Mutating a nanobody against an ArsR family transcriptional regulator

The target is an ArsR family transcriptional regulator from Gammaproteobacteria.

Target sequence: MDSLTVCKALADDTRLCVLLLLLERGELCVCDLMDVLILSQPKVSRHLAMLRNADLVCSERRGQWMYYRLDPNLPAWVTSMLQAATQGYVARMQELTINSDNGGQPCCQTAC

Starting nanobody sequence: EVQLVESGGGLVQAGGSLRLSCVASGIDIENKFMAWYRQPPGNERDWVATIGGEYTSYADSVKGRFTVSRDNAKNTLYLQMNSLEPEDTATYYCWDTIRYIWGQGTLVTVSS

Predicted starting complex, target first:
């Protein structure tokens, strides 16, 4: 894993938001990401595939749900970059939290 | 080797306050992203709050009532819960969002 590959993966609002949300919450399913980002499943899935191909995220099936998380084996320099990037995206991250809070059930409570 | 132990839960009347603690061992929590989750009876775990460095973030349902903090010298994460409502009744867990390590939980019951 080299710095250019990581920087290219981060150079997109959606992919950066996904990574920072996973850092913030640990794990999320595709339906959670769709709701928070207000994006279609194909768009979210495309970005998740790009992040997985860059070895930044991994997935695990739990029943009929697919959960995504940061790769637990990420080098410390990568996790440090993400932690620092959060400080530059505070306003954007607050916007994402507002979009997700309605007291309703995540769509992952239903079959996706 | 890495352990997270929550404590401070109990029975409290609506409008009351509790402070939860999460003592970490086998890992240094300074500048790491740590989160609080809760699992209401019969429901899935919900994200509550995250702290990482100077970054803090809260679920909308707890903003203004809950405060996450840490004491690096004691390697302890805190959740101060004020203005408790019956809907806050849950088992509360702390979690390292990158390493996917959960504590055993501490029960909070808020009676009306």
């Amino acid at each position: 894993m080299d710095s250019l590959t990581v920087c290219k993966a981060l150079a997109d609002d959606t992919r950066l938001c996904v990574l920072l949300l996973l850092l913030e919450r640990g794990e999320l399913c595709v339906c959670d990401l769709m709701d928070v980002l207000i994006l279609s499943q194909p768009k979210v899935s495309r970005h998740l595939a790009m992040l997985r191909n860059a070895d930044l995220v991994c997935s695990e099936r739990r029943g009929q749900w697919m959960y995504y998380r940061l790769d637990p084996n990420l080098p410390a320099w990568v996790t440090s970059m993400l932690q620092a990037a959060t400080q530059g995206y505070v306003a954007r991250m607050q916007e994402l939290t507002i979009n997700s809070d309605n007291g309703g059930q995540p769509c992952c409570q239903t079959a996706c | 080797e890495v352990q997270l132990v929550e404590s401070g839960g109990g029975l409290v009347q609506a409008g009351g306050s509790l402070r939860l603690s999460c003592v970490a061992s086998g890992i240094d929590i300074e500048n790491k992203f740590m989160a609080w989750y809760r699992q209401p009876p019969g429901n899935e775990r919900d994200w509550v709050a995250t702290i990482g460095g100077e970054y803090t973030s809260y679920a909308d349902s707890v903003k203004g009532r809950f405060t996450v903090s840490r004491d690096n010298a004691k390697n302890t994460l805190y959740l101060q819960m004020n203005s408790l409502e019956p809907e806050d009744t849950a088992t509360y867990y702390c979690w390292d969002t990158i390493r996917y390590i959960w504590g055993q939980g501490t029960l909070v019951t808020v009676s009306s």

All structures and binding effects here are model predictions, and experiments might show something different.

Step 1. The nanobody receives arginine in place of Tyr55 and isoleucine in place of Thr56 in CDR2, plus phenylalanine in place of Tyr100 in CDR3. Tyr55 hydrogen-bonds to target Glu24 and lies against Thr86 and Val90, Thr56 has no stable contact, and Tyr100 rests on target Arg69. Predicted affinity decreases sharply. The variant cannot be placed reliably on the target, possibly because it loses the ring and hydroxyl of Tyr55.

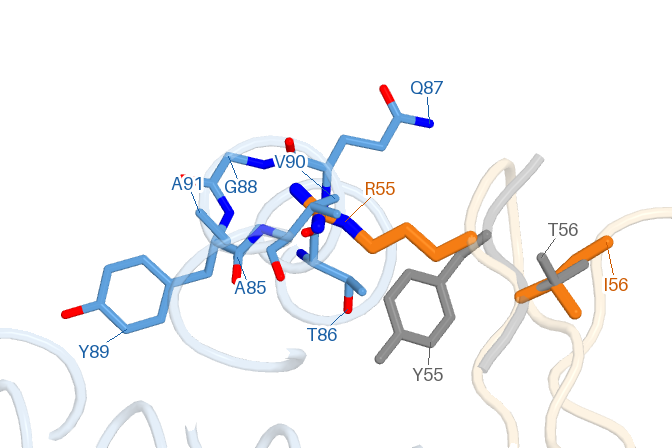
Arginine in place of Tyr55 and isoleucine in place of Thr56, overlaid on the earlier pose near target Thr86 and Val90, with old side chains gray, new ones orange and target residues blue. Dashes in these pictures mark polar contacts in a single prediction; the text goes by what most predictions agree on, which may be fewer bonds.

Step 2. Histidine goes in place of Phe33 in CDR1, and tryptophan in place of Tyr100. Phe33 sits against target helix residues Leu23, Gln83 and Thr86, while Tyr100 meets target Arg69. The pair is far inferior to the starting design by the score. No dependable binding arrangement emerges, so contacts cannot explain the loss.

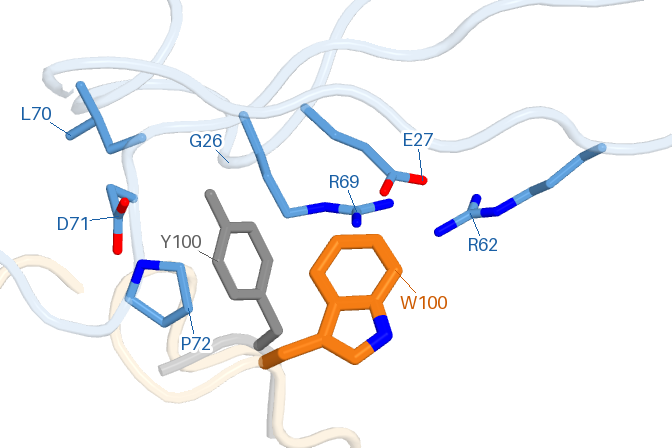
Tryptophan in place of Tyr100, overlaid on the earlier pose near target Glu27 and Arg69.

Step 3. The mutations are valine in place of Phe33 and, in CDR3, arginine in place of Thr97. Both old residues engage target Leu23, with Thr97 hydrogen-bonding to its backbone and also touching target Gly26. Predicted affinity is much lower. The complex becomes uncertain; arginine may be too long for a position so near the target backbone.

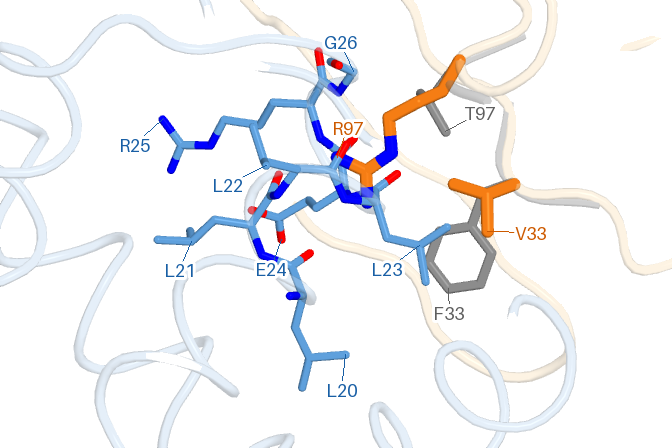
Arginine in place of Thr97 and valine in place of Phe33, overlaid on the earlier pose near target Leu23 and Gly26.

Step 4. This step puts tyrosine in place of Thr50 in CDR2, with serine in place of Trp95 and tyrosine in place of Thr97 in CDR3. The threonines hydrogen-bond to the target backbone at Glu24 and Leu23, and Trp95 covers target loop residues Gly26 and Glu27. The combination is predicted to be severely damaging. No reliable pose results, plausibly because bulky rings cannot reproduce the threonines' short-range bonds.

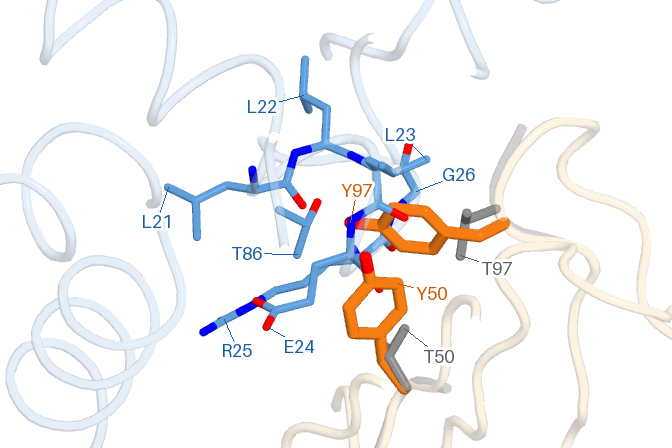
Tyrosines in place of Thr50 and Thr97, overlaid on the earlier pose near target Leu23 to Gly26.

Step 5. Leucine is tried in place of both Phe33 and Ile98, a CDR3 residue. Both touch target Leu23, and Ile98 also reaches target Thr79. Predicted affinity decreases steeply. The model finds no convincing placement, suggesting that hydrophobicity alone is not enough here and that shape matters.

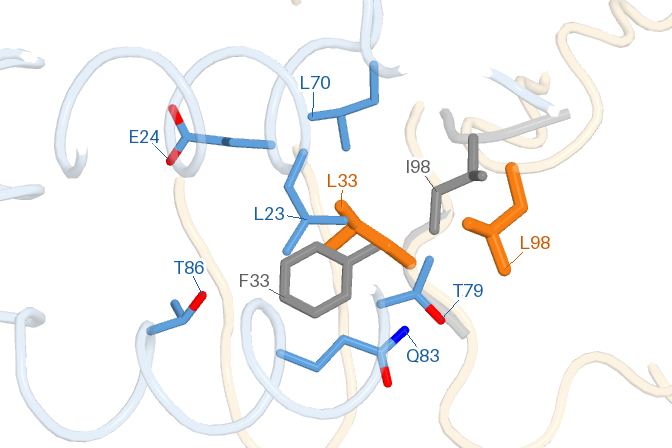
Leucines in place of Phe33 and Ile98, overlaid on the earlier pose near target Leu23, Thr79 and Gln83.

Step 6. Phenylalanine goes in place of Tyr55, which bonds to target Glu24, and in place of Ile98, which contacts target Leu23 and Thr79. By the score, this variant is far inferior. Its position on the target is unresolved. The missing hydroxyl at 55, the added bulk at 98 or both could be responsible.

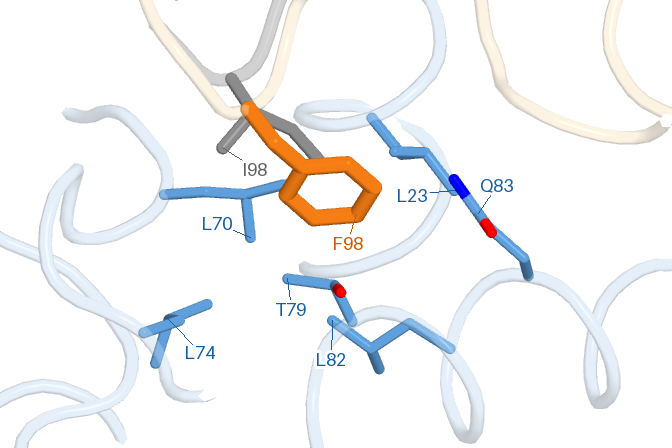
Phenylalanine in place of Ile98, near target Leu23, Thr79 and Gln83.

Step 7. CDR2 receives valine in place of Ser57 and threonine in place of Tyr58. Ser57 hydrogen-bonds to target Glu24, whereas Tyr58 only grazes the target's Thr97. Predicted affinity is lower. Valine still touches Glu24 but cannot bond to its carboxylate, a likely cost. Framework residues Tyr37 and Trp47 also lose packing against target Arg25 and Glu24, respectively, although Tyr100 gains a hydrogen bond to target Glu27.

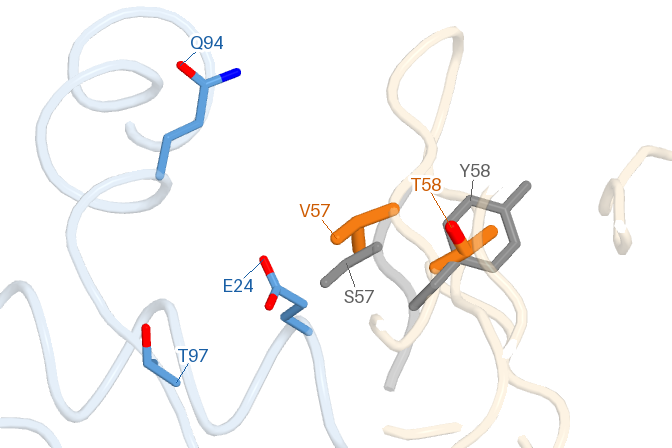
Valine in place of Ser57 and threonine in place of Tyr58, near target Glu24, Gln94 and Thr97.

Step 8. The starting design, still the best so far, takes histidine in place of Thr50 and asparagine in place of both Tyr55 and Thr97. All three old residues hydrogen-bond to target Leu23 or Glu24. The set is predicted to be highly damaging. No trustworthy complex forms, perhaps because these bonds need a particular reach and geometry as well as polarity.

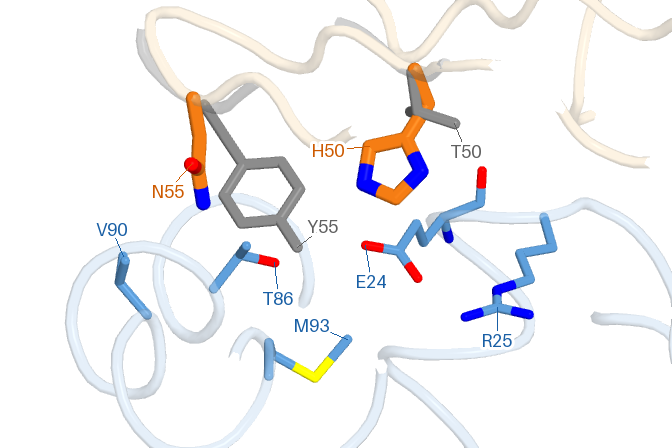
Asparagine in place of Tyr55 and histidine in place of Thr50, overlaid on the earlier pose near target Glu24 and Val90.

Step 9. The mutations are asparagine in place of Lys32 and histidine in place of Phe33 in CDR1, with arginine in place of Ser57. Lys32 brushes target Gln83, Phe33 contacts target Leu23, Gln83 and Thr86, and Ser57 bonds to target Glu24. Predicted affinity increases, and all three are carried forward. In a shifted pose, Asn32 hydrogen-bonds to Gln83 and His33 keeps the old ring's partners. Arg57 forms a salt bridge with Glu24 and bonds to the target backbone at Met93 and Leu96, which may outweigh its closeness to the positive target Arg25. Framework Asp60 also loses a like-charge contact with target Asp101. No single mutation can be credited.

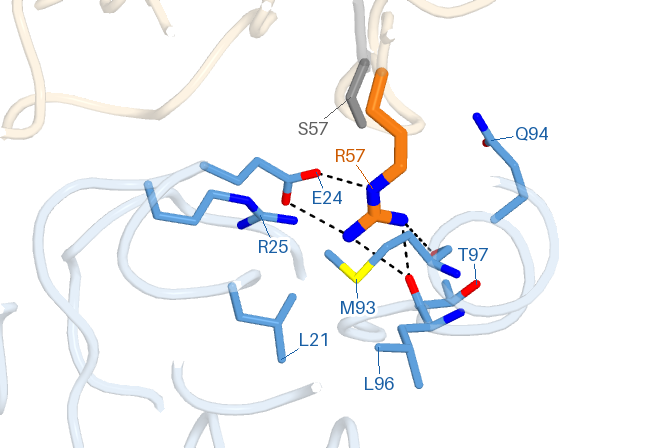
Arginine in place of Ser57, near target Glu24, Arg25, Met93 and Leu96.

Step 10. Threonine goes in place of Asp28 in CDR1, and tryptophan in place of Tyr100. Asp28 has no lasting contact; Tyr100 now bonds to target Glu27 and rests against it and Arg69. The variant is superior by the score and becomes the best design so far. Thr28 makes no stable contact either, while Trp100 gives up the hydrogen bond and spreads over target Gly26, Glu27 and Arg69. Its broader ring may suit this surface. His33 and Trp100 fare badly together in step 2, so their effect appears to depend on the surrounding sequence.

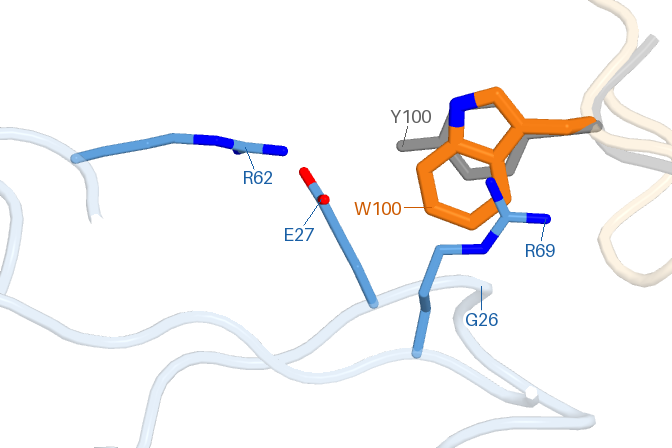
Tryptophan in place of Tyr100, near target Gly26, Glu27 and Arg69.

Step 11. This step puts aspartate in place of Tyr58, which has no consistent contact, and phenylalanine in place of Trp95, which now lies against target Arg25 and Gly26. Predicted affinity is higher, and both mutations are kept. Asp58 finds no steady partner and Phe95 touches only Gly26, so the contacts do not explain the gain.

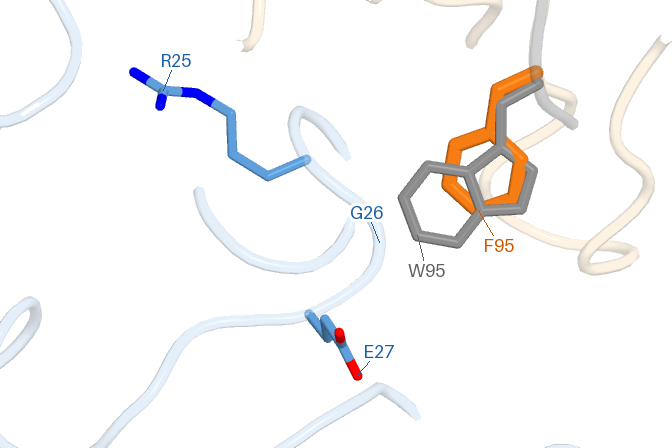
Phenylalanine in place of Trp95, near target Arg25, Gly26 and Glu27.

Step 12. The nanobody takes histidine in place of Tyr55 and tyrosine in place of Arg57. Both old side chains engage target Glu24, and Tyr55 also lies along target Thr86, Val90 and Met93. Predicted affinity decreases greatly. His55 retains only Val90. Tyr57 touches target Glu24, Met93 and Gln94 without the salt bridge or backbone bonds, suggesting that packing alone cannot replace this polar network.

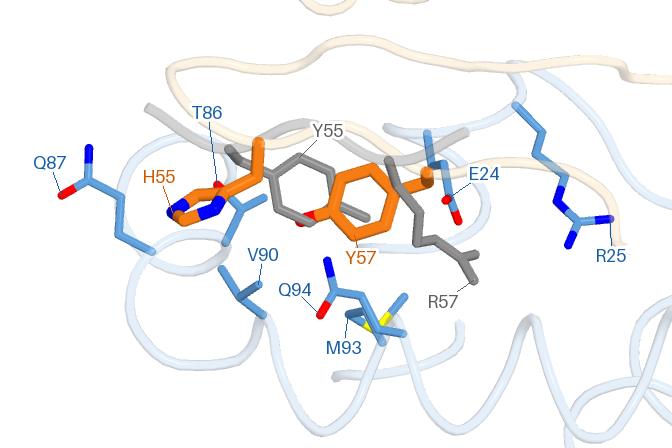
Tyrosine in place of Arg57 and histidine in place of Tyr55, near target Glu24, Val90 and Met93.

Step 13. Serine goes in place of Asn32, phenylalanine in place of Arg57 and glutamine in place of Thr97. Asn32 by now only skims target Gln83, Arg57 pairs with target Glu24, and Thr97 bonds to the backbone of target Leu23. The result is far inferior by the score. Ser32 remains marginal, Gln97 bonds instead to the target backbone at Glu24 and Gly26, and Phe57 offers only packing. Tyr55 also loses its bond to Glu24, so depriving that carboxylate of partners is a likely cause.

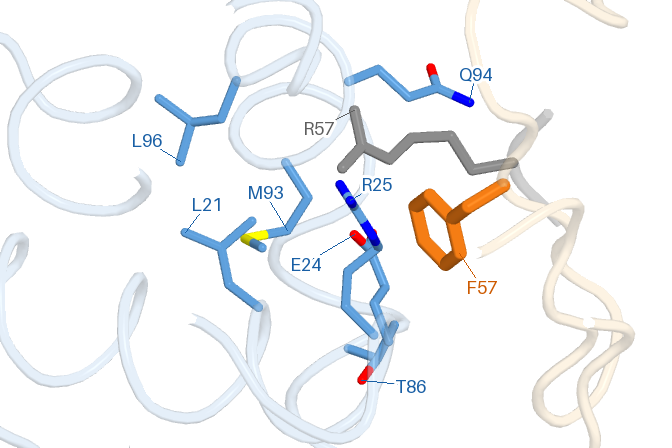
Phenylalanine in place of Arg57, near target Glu24, Thr86 and Gln94.

Step 14. Leucine in place of Tyr55 and glutamate in place of Arg57 again change two partners of target Glu24. The pair is predicted to be strongly damaging. The model cannot settle on a bound arrangement. Leucine has no hydrogen-bonding side chain, and glutamate would probably repel Glu24.

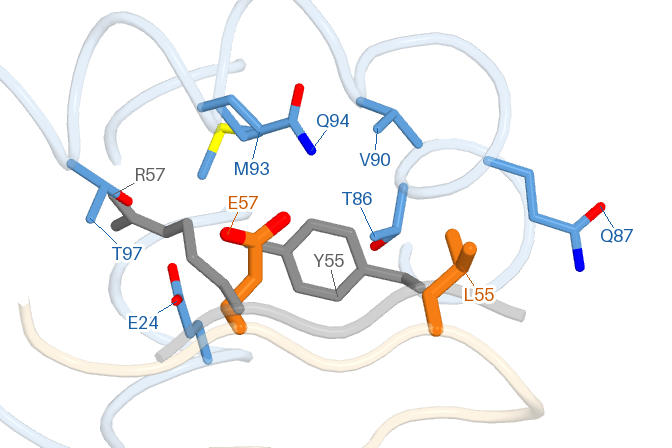
Glutamate in place of Arg57 and leucine in place of Tyr55, near target Glu24, Val90 and Met93.

Step 15. The mutations are alanine in place of Gly53, a CDR2 residue that grazes target Gln87, and valine in place of Ile98, which contacts target Leu23, Thr79 and Gln83. Predicted affinity is essentially unchanged, and neither is kept. Val98 retains only Thr79. The Ala53 backbone bonds to Gln87 and nanobody Glu54 gains packing there, while nanobody Asn31, Gly52 and Tyr55 lose backbone bonds. Gains and losses may roughly cancel.

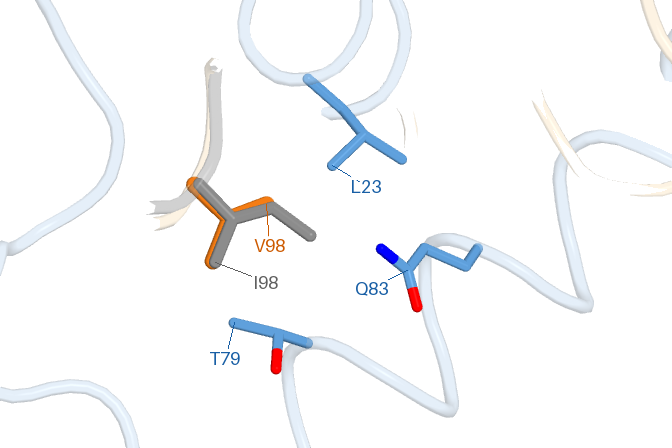
Valine in place of Ile98, near target Leu23, Thr79 and Gln83.

Step 16. Three starting residues return: phenylalanine in place of His33, serine in place of Arg57 and tyrosine in place of Trp100. On the target, His33 contacts Leu23, Gln83 and Thr86, Arg57 links Glu24 with Met93 and Leu96, and Trp100 covers Gly26, Glu27 and Arg69. Predicted affinity is lower than for the best design so far. Phe33 keeps the same partners, Ser57 bonds only to Glu24, and Tyr100 trades Gly26 contact for a bond to Glu27. This points toward positions 57 and 100 without isolating either.

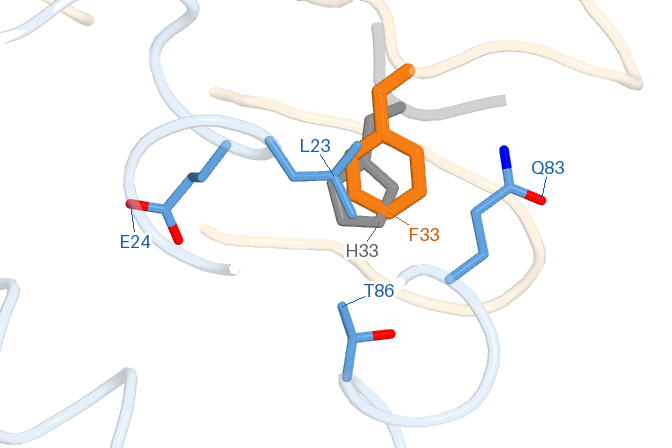
Phenylalanine in place of His33, near target Leu23, Gln83 and Thr86.

The best design overall comes from step 11 and carries Thr28, Asn32, His33, Arg57, Asp58, Phe95 and Trp100. Its interface is modelled with confidence, and its predicted affinity is much higher than that of the starting design.

Final sequence: EVQLVESGGGLVQAGGSLRLSCVASGITIENNHMAWYRQPPGNERDWVATIGGEYTRDADSVKGRFTVSRDNAKNTLYLQMNSLEPEDTATYYCFDTIRWIWGQGTLVTVSS

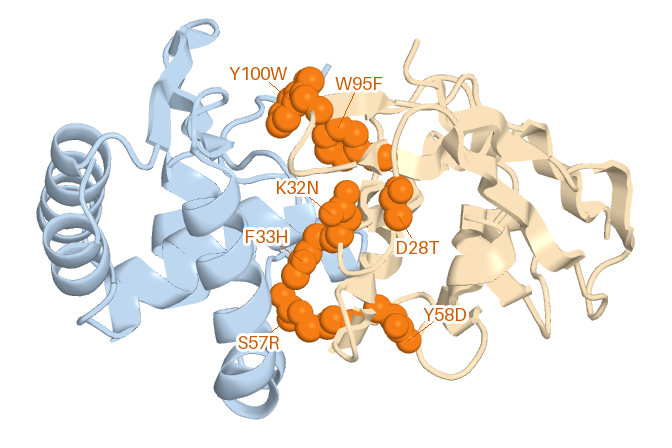
The final complex, with the target pale blue, the nanobody pale orange and side chains that differ from the start as orange spheres.

The predictions favor a binder that surrounds target Glu24 with polar partners. Arginine at 57 supplies a salt bridge and reaches the target backbone at Met93 and Leu96, while tyrosine at 55 adds a hydrogen bond and lays its ring along the neighboring helix. Small threonines at 50 and 97 suit the target backbone at Glu24 and Leu23.

Around this core, the favored design has histidine at 33 against target Leu23, Gln83 and Thr86, and isoleucine at 98 near target Thr79, where valine also appears tolerated. Phenylalanine at 95 and tryptophan at 100 provide aromatic cover for the target loop at Gly26.

The predictions disfavor variants that replace Tyr55, enlarge the residues at 50 or 97, or put acidic, aromatic or nonpolar side chains at 57. Because every step combines mutations, these preferences are inferences, best applied together.